# Nanobody mutations against an iron-only hydrogenase system regulator

The target is a bacterial iron-only hydrogenase system regulator, possibly a single domain of it. The site is mostly helical, combining nonpolar and charged side chains.

Target sequence: MKKSIVVIHMHRRRTAAARVQKALTDYGCIIKTRLGIHDGVLDKCSDEGLILLEVVGAPGETRALEKALKACPGVKTKTVAIPL

Starting nanobody (VHH) sequence: QVQLQESGGGLVQAGGSLRLSCAASRSIDDMAALNWYRQPPGMQRELVATIVTERLIKYADSVKGRFTISRDRARNTVYLQMNSLKPEDTGVYYCNAIEYGEDGDTEYDYWGQGTQVTVSS

In silico complex, binder last:
Amino acid sequence: MKKSIVVIHMHRRRTAAARVQKALTDYGCIIKTRLGIHDGVLDKCSDEGLILLEVVGAPGETRALEKALKACPGVKTKTVAIPL
Amino acid sequence: QVQLQESGGGLVQAGGSLRLSCAASRSIDDMAALNWYRQPPGMQRELVATIVTERLIKYADSVKGRFTISRDRARNTVYLQMNSLKPEDTGVYYCNAIEYGEDGDTEYDYWGQGTQVTVSS
């Protein structure tokens, strides 16, 4: 098992949210922590969103999650492996 | 390259049980998905079961409630427990593994040679 941080950027959060949420639910057993960050507490109608995931799973499972997320339109991801 | 070797097939009477095994030559921790397929006589190969994570497991409707896919990471082995077998379950059963490359664009698709399951009435 390895720990990874997966950064998810949604350019159009309202459009992407359902597909992203489904992927996170499907892979929920390898996602230890989920932190959602959106632009501005004043809510200037920003539709951008950022999610940070702490993922603990086998390399294949992590890549499957990445693939599912990248298949969502307007979603970009970066994964950083954390040596344990 | 990953080699997959199925075992556990055979002849069984309807209502019986079999447990299929698939040994992988490399760690199954690298696999994005592990699957069982079957090919009934004279028909196309069809997906029977898939396991992605311990909570993301899917079955064909025709086998739901009767078949269970599982894996043993320490032994690099995938299993298919088949209960309440029916003549319609007869076919060659194949183990399949999907691996994604680090680039995110490359997909590797590995197959075993198959094991025959025959369910007599």

Numbering is sequential along each chain, not by an antibody scheme. All structures and effects on binding come from computation, not experiment. Each trial mutates the baseline, the best nanobody so far; target residues are identified as such.

## 1. D29S+T53A+L56F

D29 in CDR1 rests on target A58 and makes a backbone hydrogen bond with target G60. In CDR2, T53 contacts target Y27, C29 and E61, and L56 contacts target D26 and Y27. The variant is predicted to bind far less tightly than the baseline. No reliable pose emerges; trimming two contacting side chains may remove too much support.

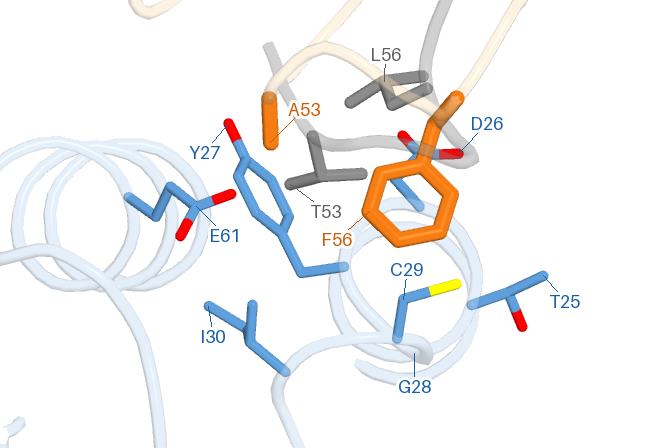
T53A and L56F near target D26, Y27, C29 and E61, with old side chains gray, new ones orange and target residues blue. Only one of the repeated predictions is pictured each time, with dashes for its possible hydrogen bonds; a bond that most other predictions lack is treated as absent in the text.

## 2. L56F+G101A+G104V

L56 lies against target D26 and Y27. In CDR3, G101 grazes target R63, and the G104 backbone hydrogen-bonds to target K67. The computed interface is better, and this variant becomes the baseline.

F56 and A101 keep their predecessors' contacts, although T53 leaves target Y27. V104 retains the hydrogen bond and adds packing against target R63, E66, K67 and K70. Valine plausibly covers the nonpolar stems of these charged side chains, but its contribution is not isolated.

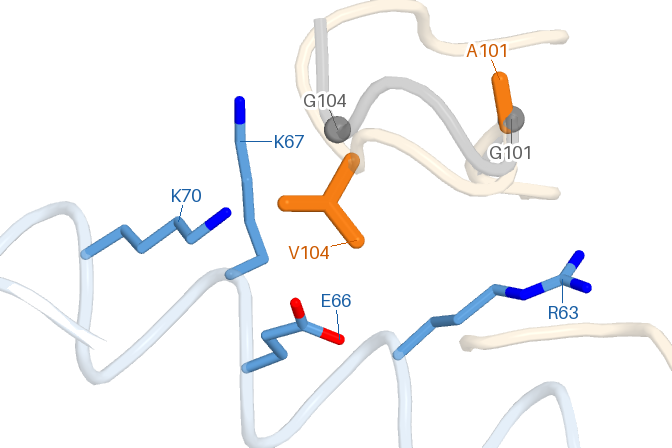
G104V and G101A beside target R63, E66, K67 and K70.

## 3. A33P+T106I

Neither A33 in CDR1 nor T106 in CDR3 touches the target consistently. Against the baseline, predicted binding is far weaker. The variant has no dependable pose, a result that direct contacts do not explain.

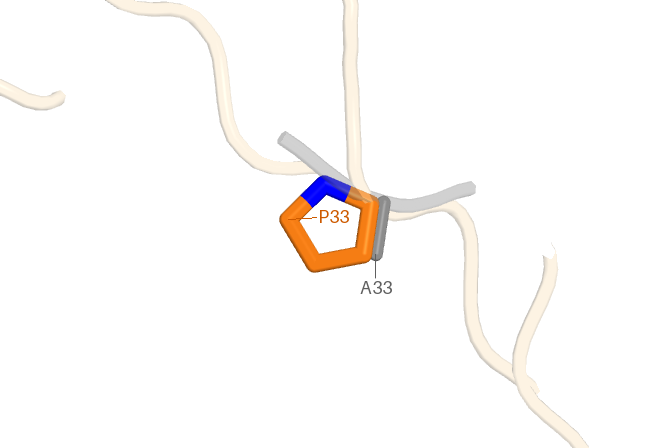
A33P, with no target residue close enough to draw.

## 4. D29F+A32K

D29 meets target A58 and G60, while A32 in CDR1 sits against target A64. The modelled complex is much less tight than the baseline's, and its geometry is uncertain. Two bulky replacements may crowd the approach of CDR1 to the helix.

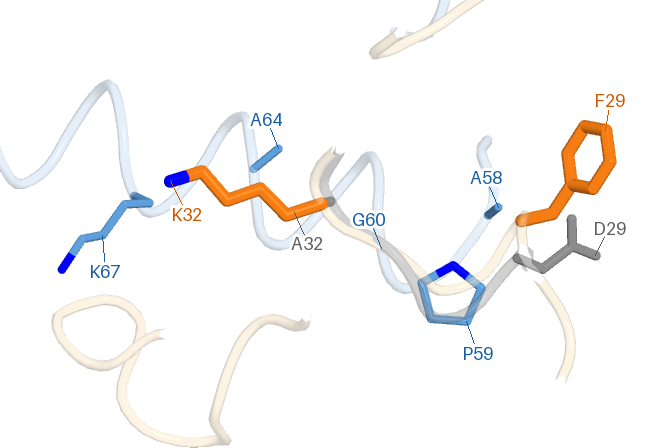
A32K and D29F, overlaid on the earlier pose, near target A58, G60 and A64.

## 5. A32V+F56L

A32 contacts target A64, and F56 contacts target D26 and Y27. The computed interface is worse than the baseline's.

L56 keeps the same partners, and V32 reaches target G60, R63 and A64. Y100 in CDR3, however, loses its packing on target R63 and A64 and its backbone hydrogen bond to R63, while binder E102 approaches the like-charged target E66. Valine may displace the tyrosine, though losing the ring at 56 could also matter.

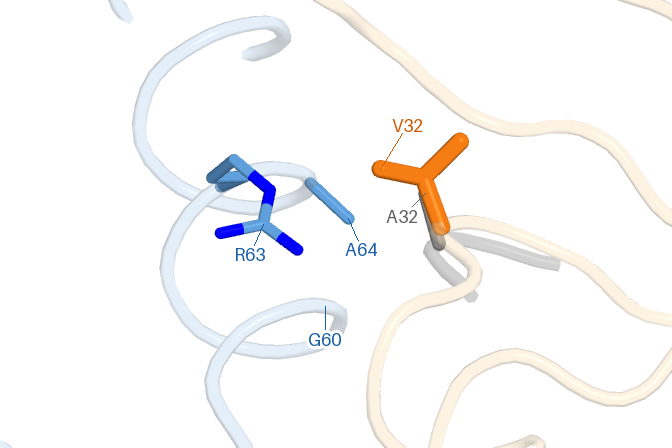
A32V beside target G60, R63 and A64.

## 6. M31F+V52I

M31 in CDR1 only brushes target G60 and E61; V52 in CDR2 rests on target Y27. Relative to the baseline, the variant is expected to bind more tightly, and both mutations are carried forward. F31 and I52 keep the same partners, so the contacts leave the gain unexplained.

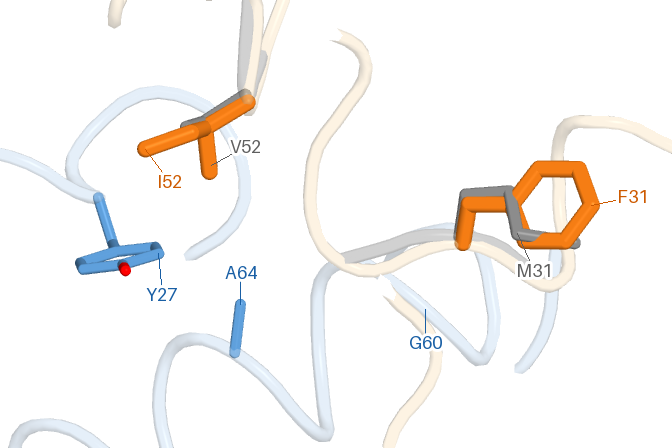
V52I and M31F near target Y27, G60 and A64.

## 7. A33P+I52V+T53V

A33 has no steady partner, I52 contacts target Y27, and T53 now contacts target C29 and E61. The predicted complex is tighter, making this the new baseline.

P33 makes no stable contact, and V52 stays on target Y27. V53 packs against target Y27, I30 and E61, while binder E54 takes up target C29 and A32 shifts from target A64 to E61. Exchanging threonine's hydroxyl for a methyl probably suits the nonpolar Y27/I30 patch, although the three mutations share the credit. Proline at 33 is evidently tolerated here, unlike in the trial 3 combination.

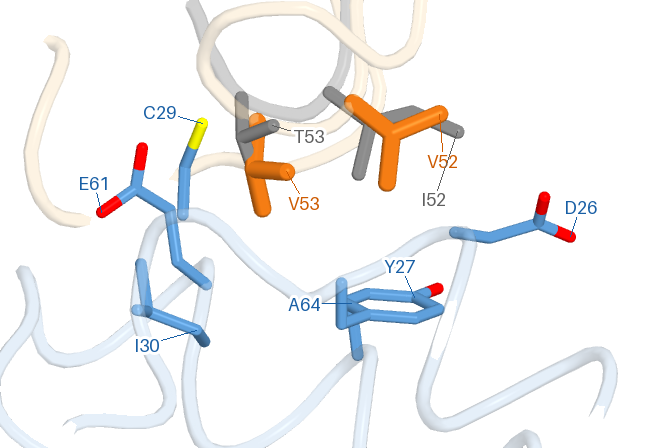
T53V and I52V near target Y27, C29, I30 and E61.

## 8. I28L+F31M+T106I

I28 in CDR1 and T106 lack steady target contacts, and F31 just reaches target G60. The computed interface is far worse than the baseline's, with no convincing pose. T106I is shared with trial 3, hinting at an effect on CDR3 shape, but it is never tested alone.

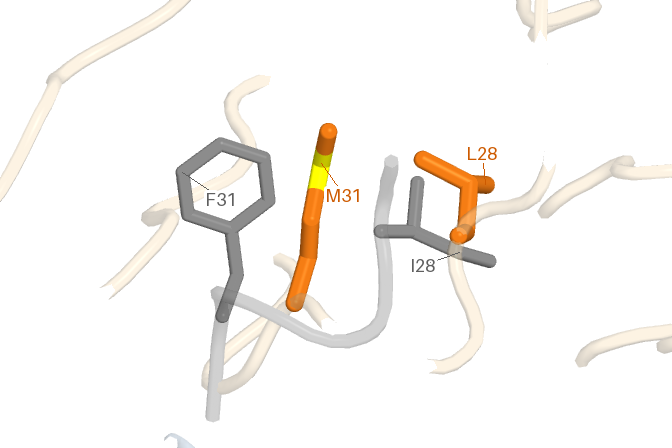
F31M and I28L, with no target residue within drawing range.

## 9. F31Q+F56L+Y100N

F31 skims target G60, and F56 lies on target D26 and Y27. Y100 packs against target R63, A64 and K67, with a backbone hydrogen bond to R63. Predicted binding falls far below the baseline's, and the pose is unresolved. Removing three aromatic rings probably sacrifices both nonpolar surface and loop support.

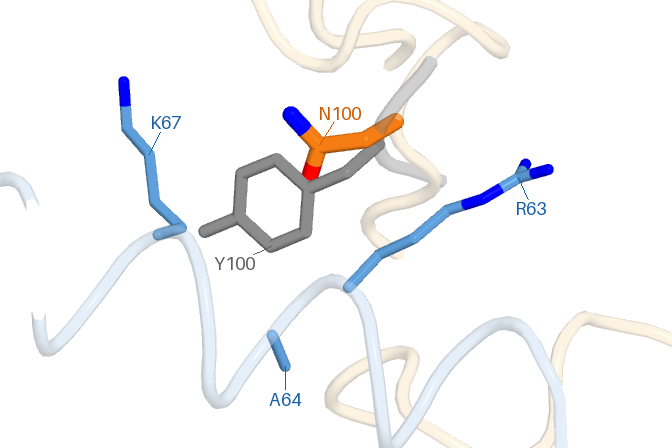
Y100N, overlaid on the earlier pose, beside target R63, A64 and K67.

## 10. F56L+A101G+V104G

F56 contacts target D26 and Y27, A101 grazes target R63, and V104 covers target R63, E66, K67 and K70. With these reversions of trial 2, the complex is predicted to be less tight than the baseline's.

L56 and G101 keep the same partners, and target C29 passes from binder E54 to V53. G104 only brushes target K67 and K70 and lacks the hydrogen bond, supporting the inference that valine helps seat CDR3.

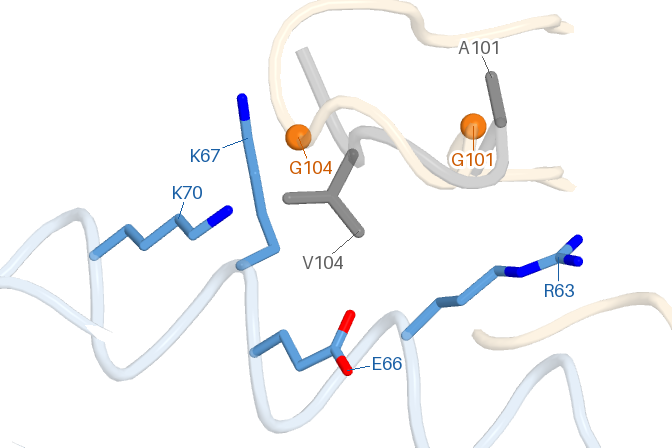
V104G and A101G beside target R63, E66, K67 and K70.

## 11. V52M+D103Y

V52 rests on target Y27, and D103 in CDR3 lightly touches target K70. The computed interface is much worse than the baseline's.

M52 still meets target Y27, but Y103 finds no steady partner. Y100 loses target A64 and V104 loses target R63 and E66, although binder E107 gains a salt bridge to target K67. Either mutation could shift CDR3, and the new charge pair apparently cannot offset the lost packing.

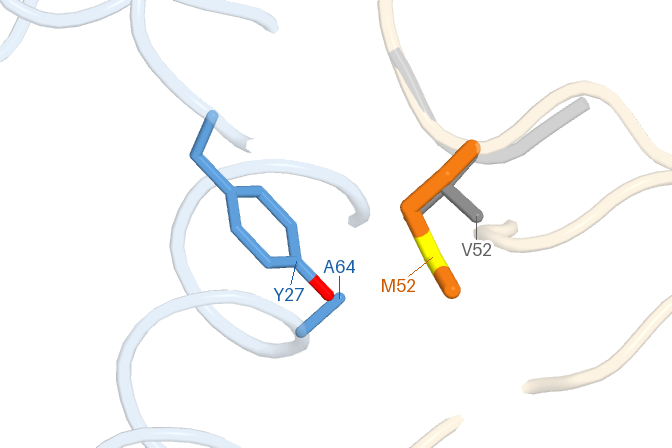
V52M near target Y27 and A64.

## 12. D29Y+E102W

D29 contacts target A58 and G60; E102 in CDR3 has only marginal contact with target R63 and E66. Compared with the baseline, the variant is expected to bind far more weakly. It cannot be placed with confidence, perhaps because large rings fit poorly here or because two acidic groups are lost.

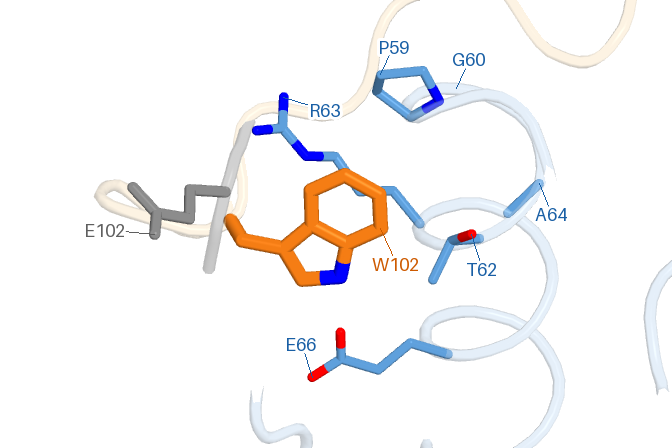
E102W, overlaid on the earlier pose, near target R63, A64 and E66.

## 13. D29V+Y100E+V104L

D29 meets target A58 and G60, while Y100 and V104 together cover the target helix from R63 to K70. The predicted complex is far less tight than the baseline's and has no settled pose. Glutamate might complement target R63 and K67, but probably cannot replace the broad face of tyrosine; the other mutations may contribute too.

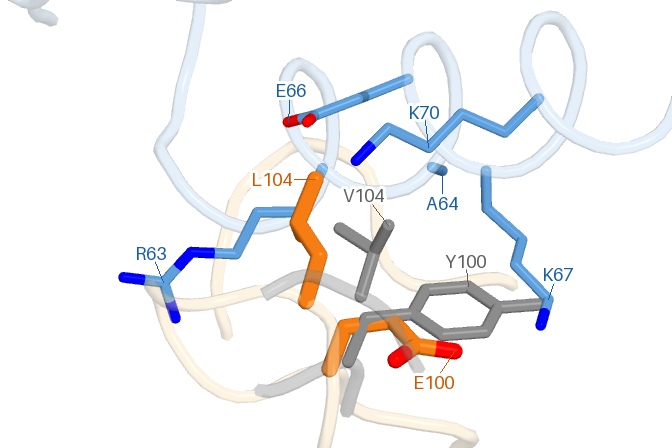
V104L and Y100E, overlaid on the earlier pose, beside target R63, A64, E66, K67 and K70.

## 14. F31V+Y100M

F31 is barely in reach of target G60, and Y100 lies across target R63, A64 and K67. The computed interface is far worse than the baseline's, without a trustworthy pose. Both replacements are nonpolar, suggesting that ring shape at one or both positions matters beyond hydrophobicity.

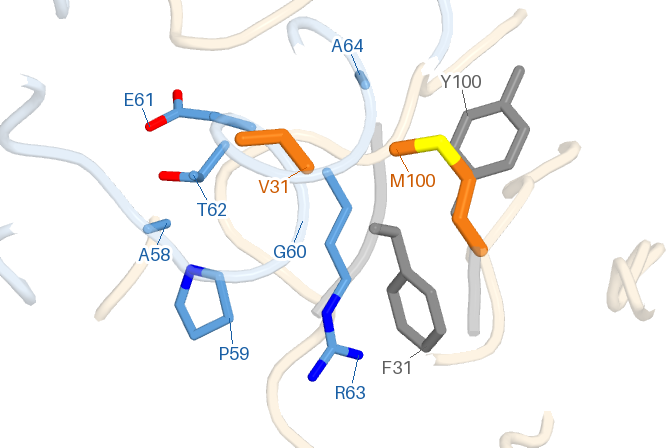
Y100M and F31V, overlaid on the earlier pose, near target G60, E61, R63 and A64.

## 15. F56V+A101G+V104G

F56 contacts target D26 and Y27, A101 skims target R63, and V104 packs on target R63, E66, K67 and K70. Versus the baseline, modelled binding is much weaker.

Both glycines make only glancing contacts, and binder E102 gains a salt bridge to target R63. V56 keeps target D26 but loses Y27; V53 trades target I30 for C29, which E54 and R55 release. This variant differs from trial 10 only at 56, so its larger predicted loss suggests that valine is too short to reach target Y27.

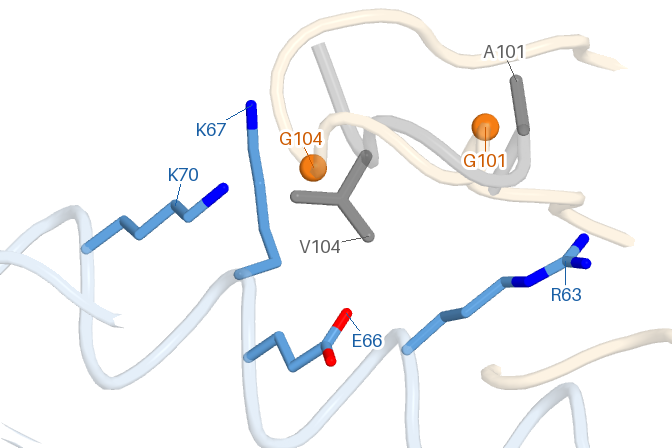
V104G and A101G near target R63, E66, K67 and K70.

## 16. E54L+F56P+Y100D

E54 in CDR2 touches target C29, F56 touches target D26 and Y27, and Y100 touches target R63, A64 and K67. The complex is predicted to be far less tight than the baseline's, and no clear pose results. Rings vanish from both target patches, and proline may also distort CDR2.

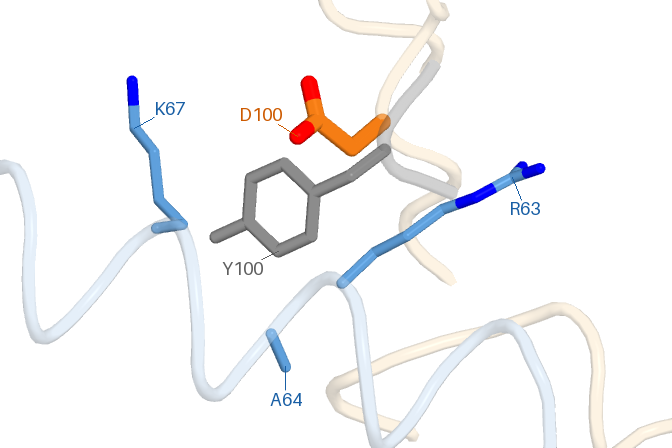
Y100D, overlaid on the earlier pose, beside target R63, A64 and K67.

## 17. D29I+V53N+V104W

D29 adjoins target A58 and G60, V53 contacts target Y27, I30 and E61, and V104 sits among target R63, E66, K67 and K70. The computed interface is far worse than the baseline's, with an uncertain pose. Asparagine may be too polar for its patch and tryptophan too large, besides any cost of replacing D29.

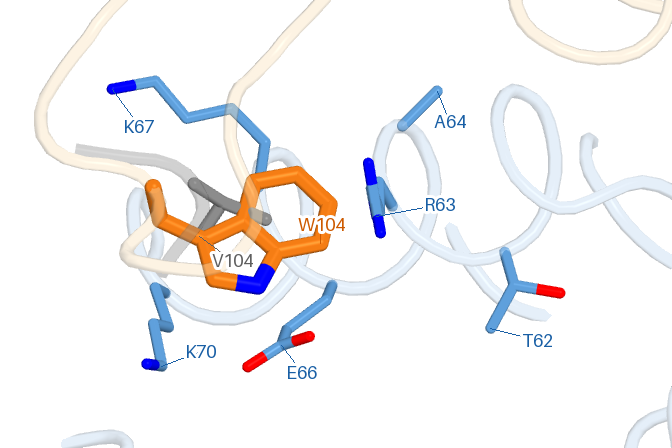
V104W, overlaid on the earlier pose, near target R63, E66, K67 and K70.

## 18. D29E+V52S

D29 lies against target A58 and G60, and V52 against target Y27. Expected binding is far weaker than the baseline's, and the docking is unreliable. Glutamate preserves charge, so its extra length or serine's reduced nonpolar surface may be responsible.

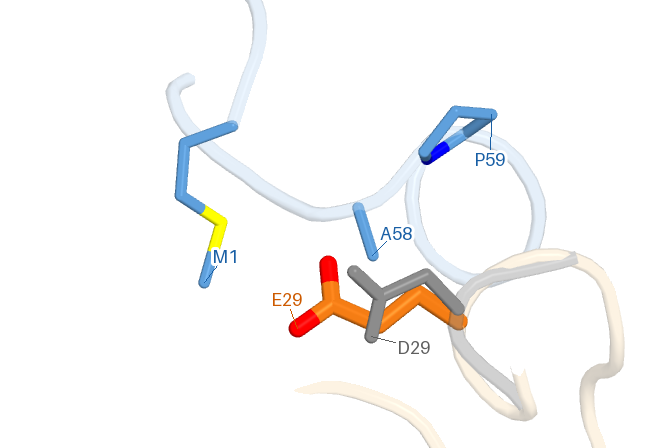
D29E, overlaid on the earlier pose, near target M1, A58 and P59.

## 19. V53M+Y100I

V53 packs on target Y27, I30 and E61, and Y100 on target R63, A64 and K67. The predicted complex is much less tight than the baseline's, with no well-defined pose. Methionine may overfill the space at 53, and branched isoleucine probably cannot mimic a flat ring.

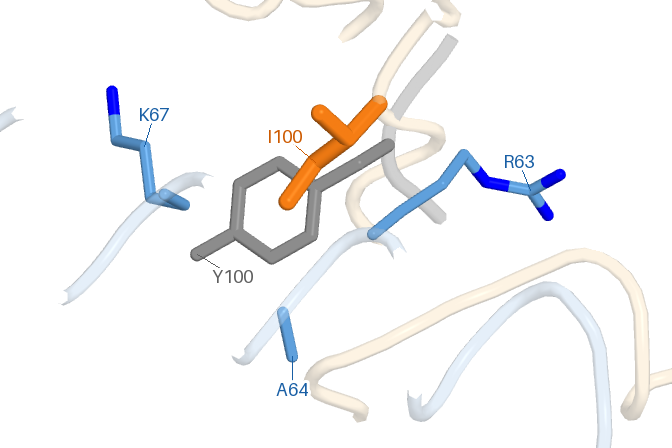
Y100I beside target R63, A64 and K67.

## Final design and interface preferences

The best design is that of trial 7, carrying M31F+A33P+T53V+L56F+G101A+G104V relative to the start. Its predicted binding is far better than the starting nanobody's, with moderate confidence in the modelled interface.

Final sequence: QVQLQESGGGLVQAGGSLRLSCAASRSIDDFAPLNWYRQPPGMQRELVATIVVERFIKYADSVKGRFTISRDRARNTVYLQMNSLKPEDTGVYYCNAIEYAEDVDTEYDYWGQGTQVTVSS

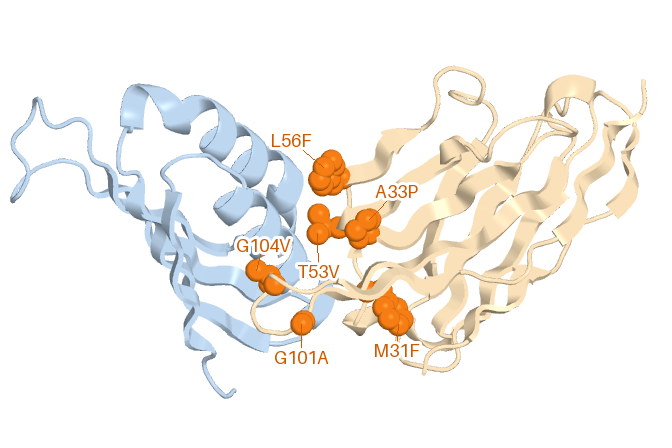
The final complex, with the target pale blue, the nanobody pale orange and side chains that differ from the start as orange spheres.

The predictions favor nonpolar packing on two target patches. Around target Y27 and I30, they favor compact branched side chains at binder 52 and 53, and phenylalanine at 56. Along the target helix from R63 to K70, they favor tyrosine at 100 and valine at 104, the latter also hydrogen-bonding to target K67 through its backbone. Between the patches, binder D29 holds target A58 and G60, A32 stays small, and framework R71 and R73, never mutated, form salt bridges with target E61.

The predictions argue against replacing D29 or Y100, since every variant doing so loses a reliable pose. They also disfavor enlarging A32, shortening F56, placing glycine or bulky residues at 104, and introducing T106I. Because mutations always come in groups, these preferences for individual positions remain inferences.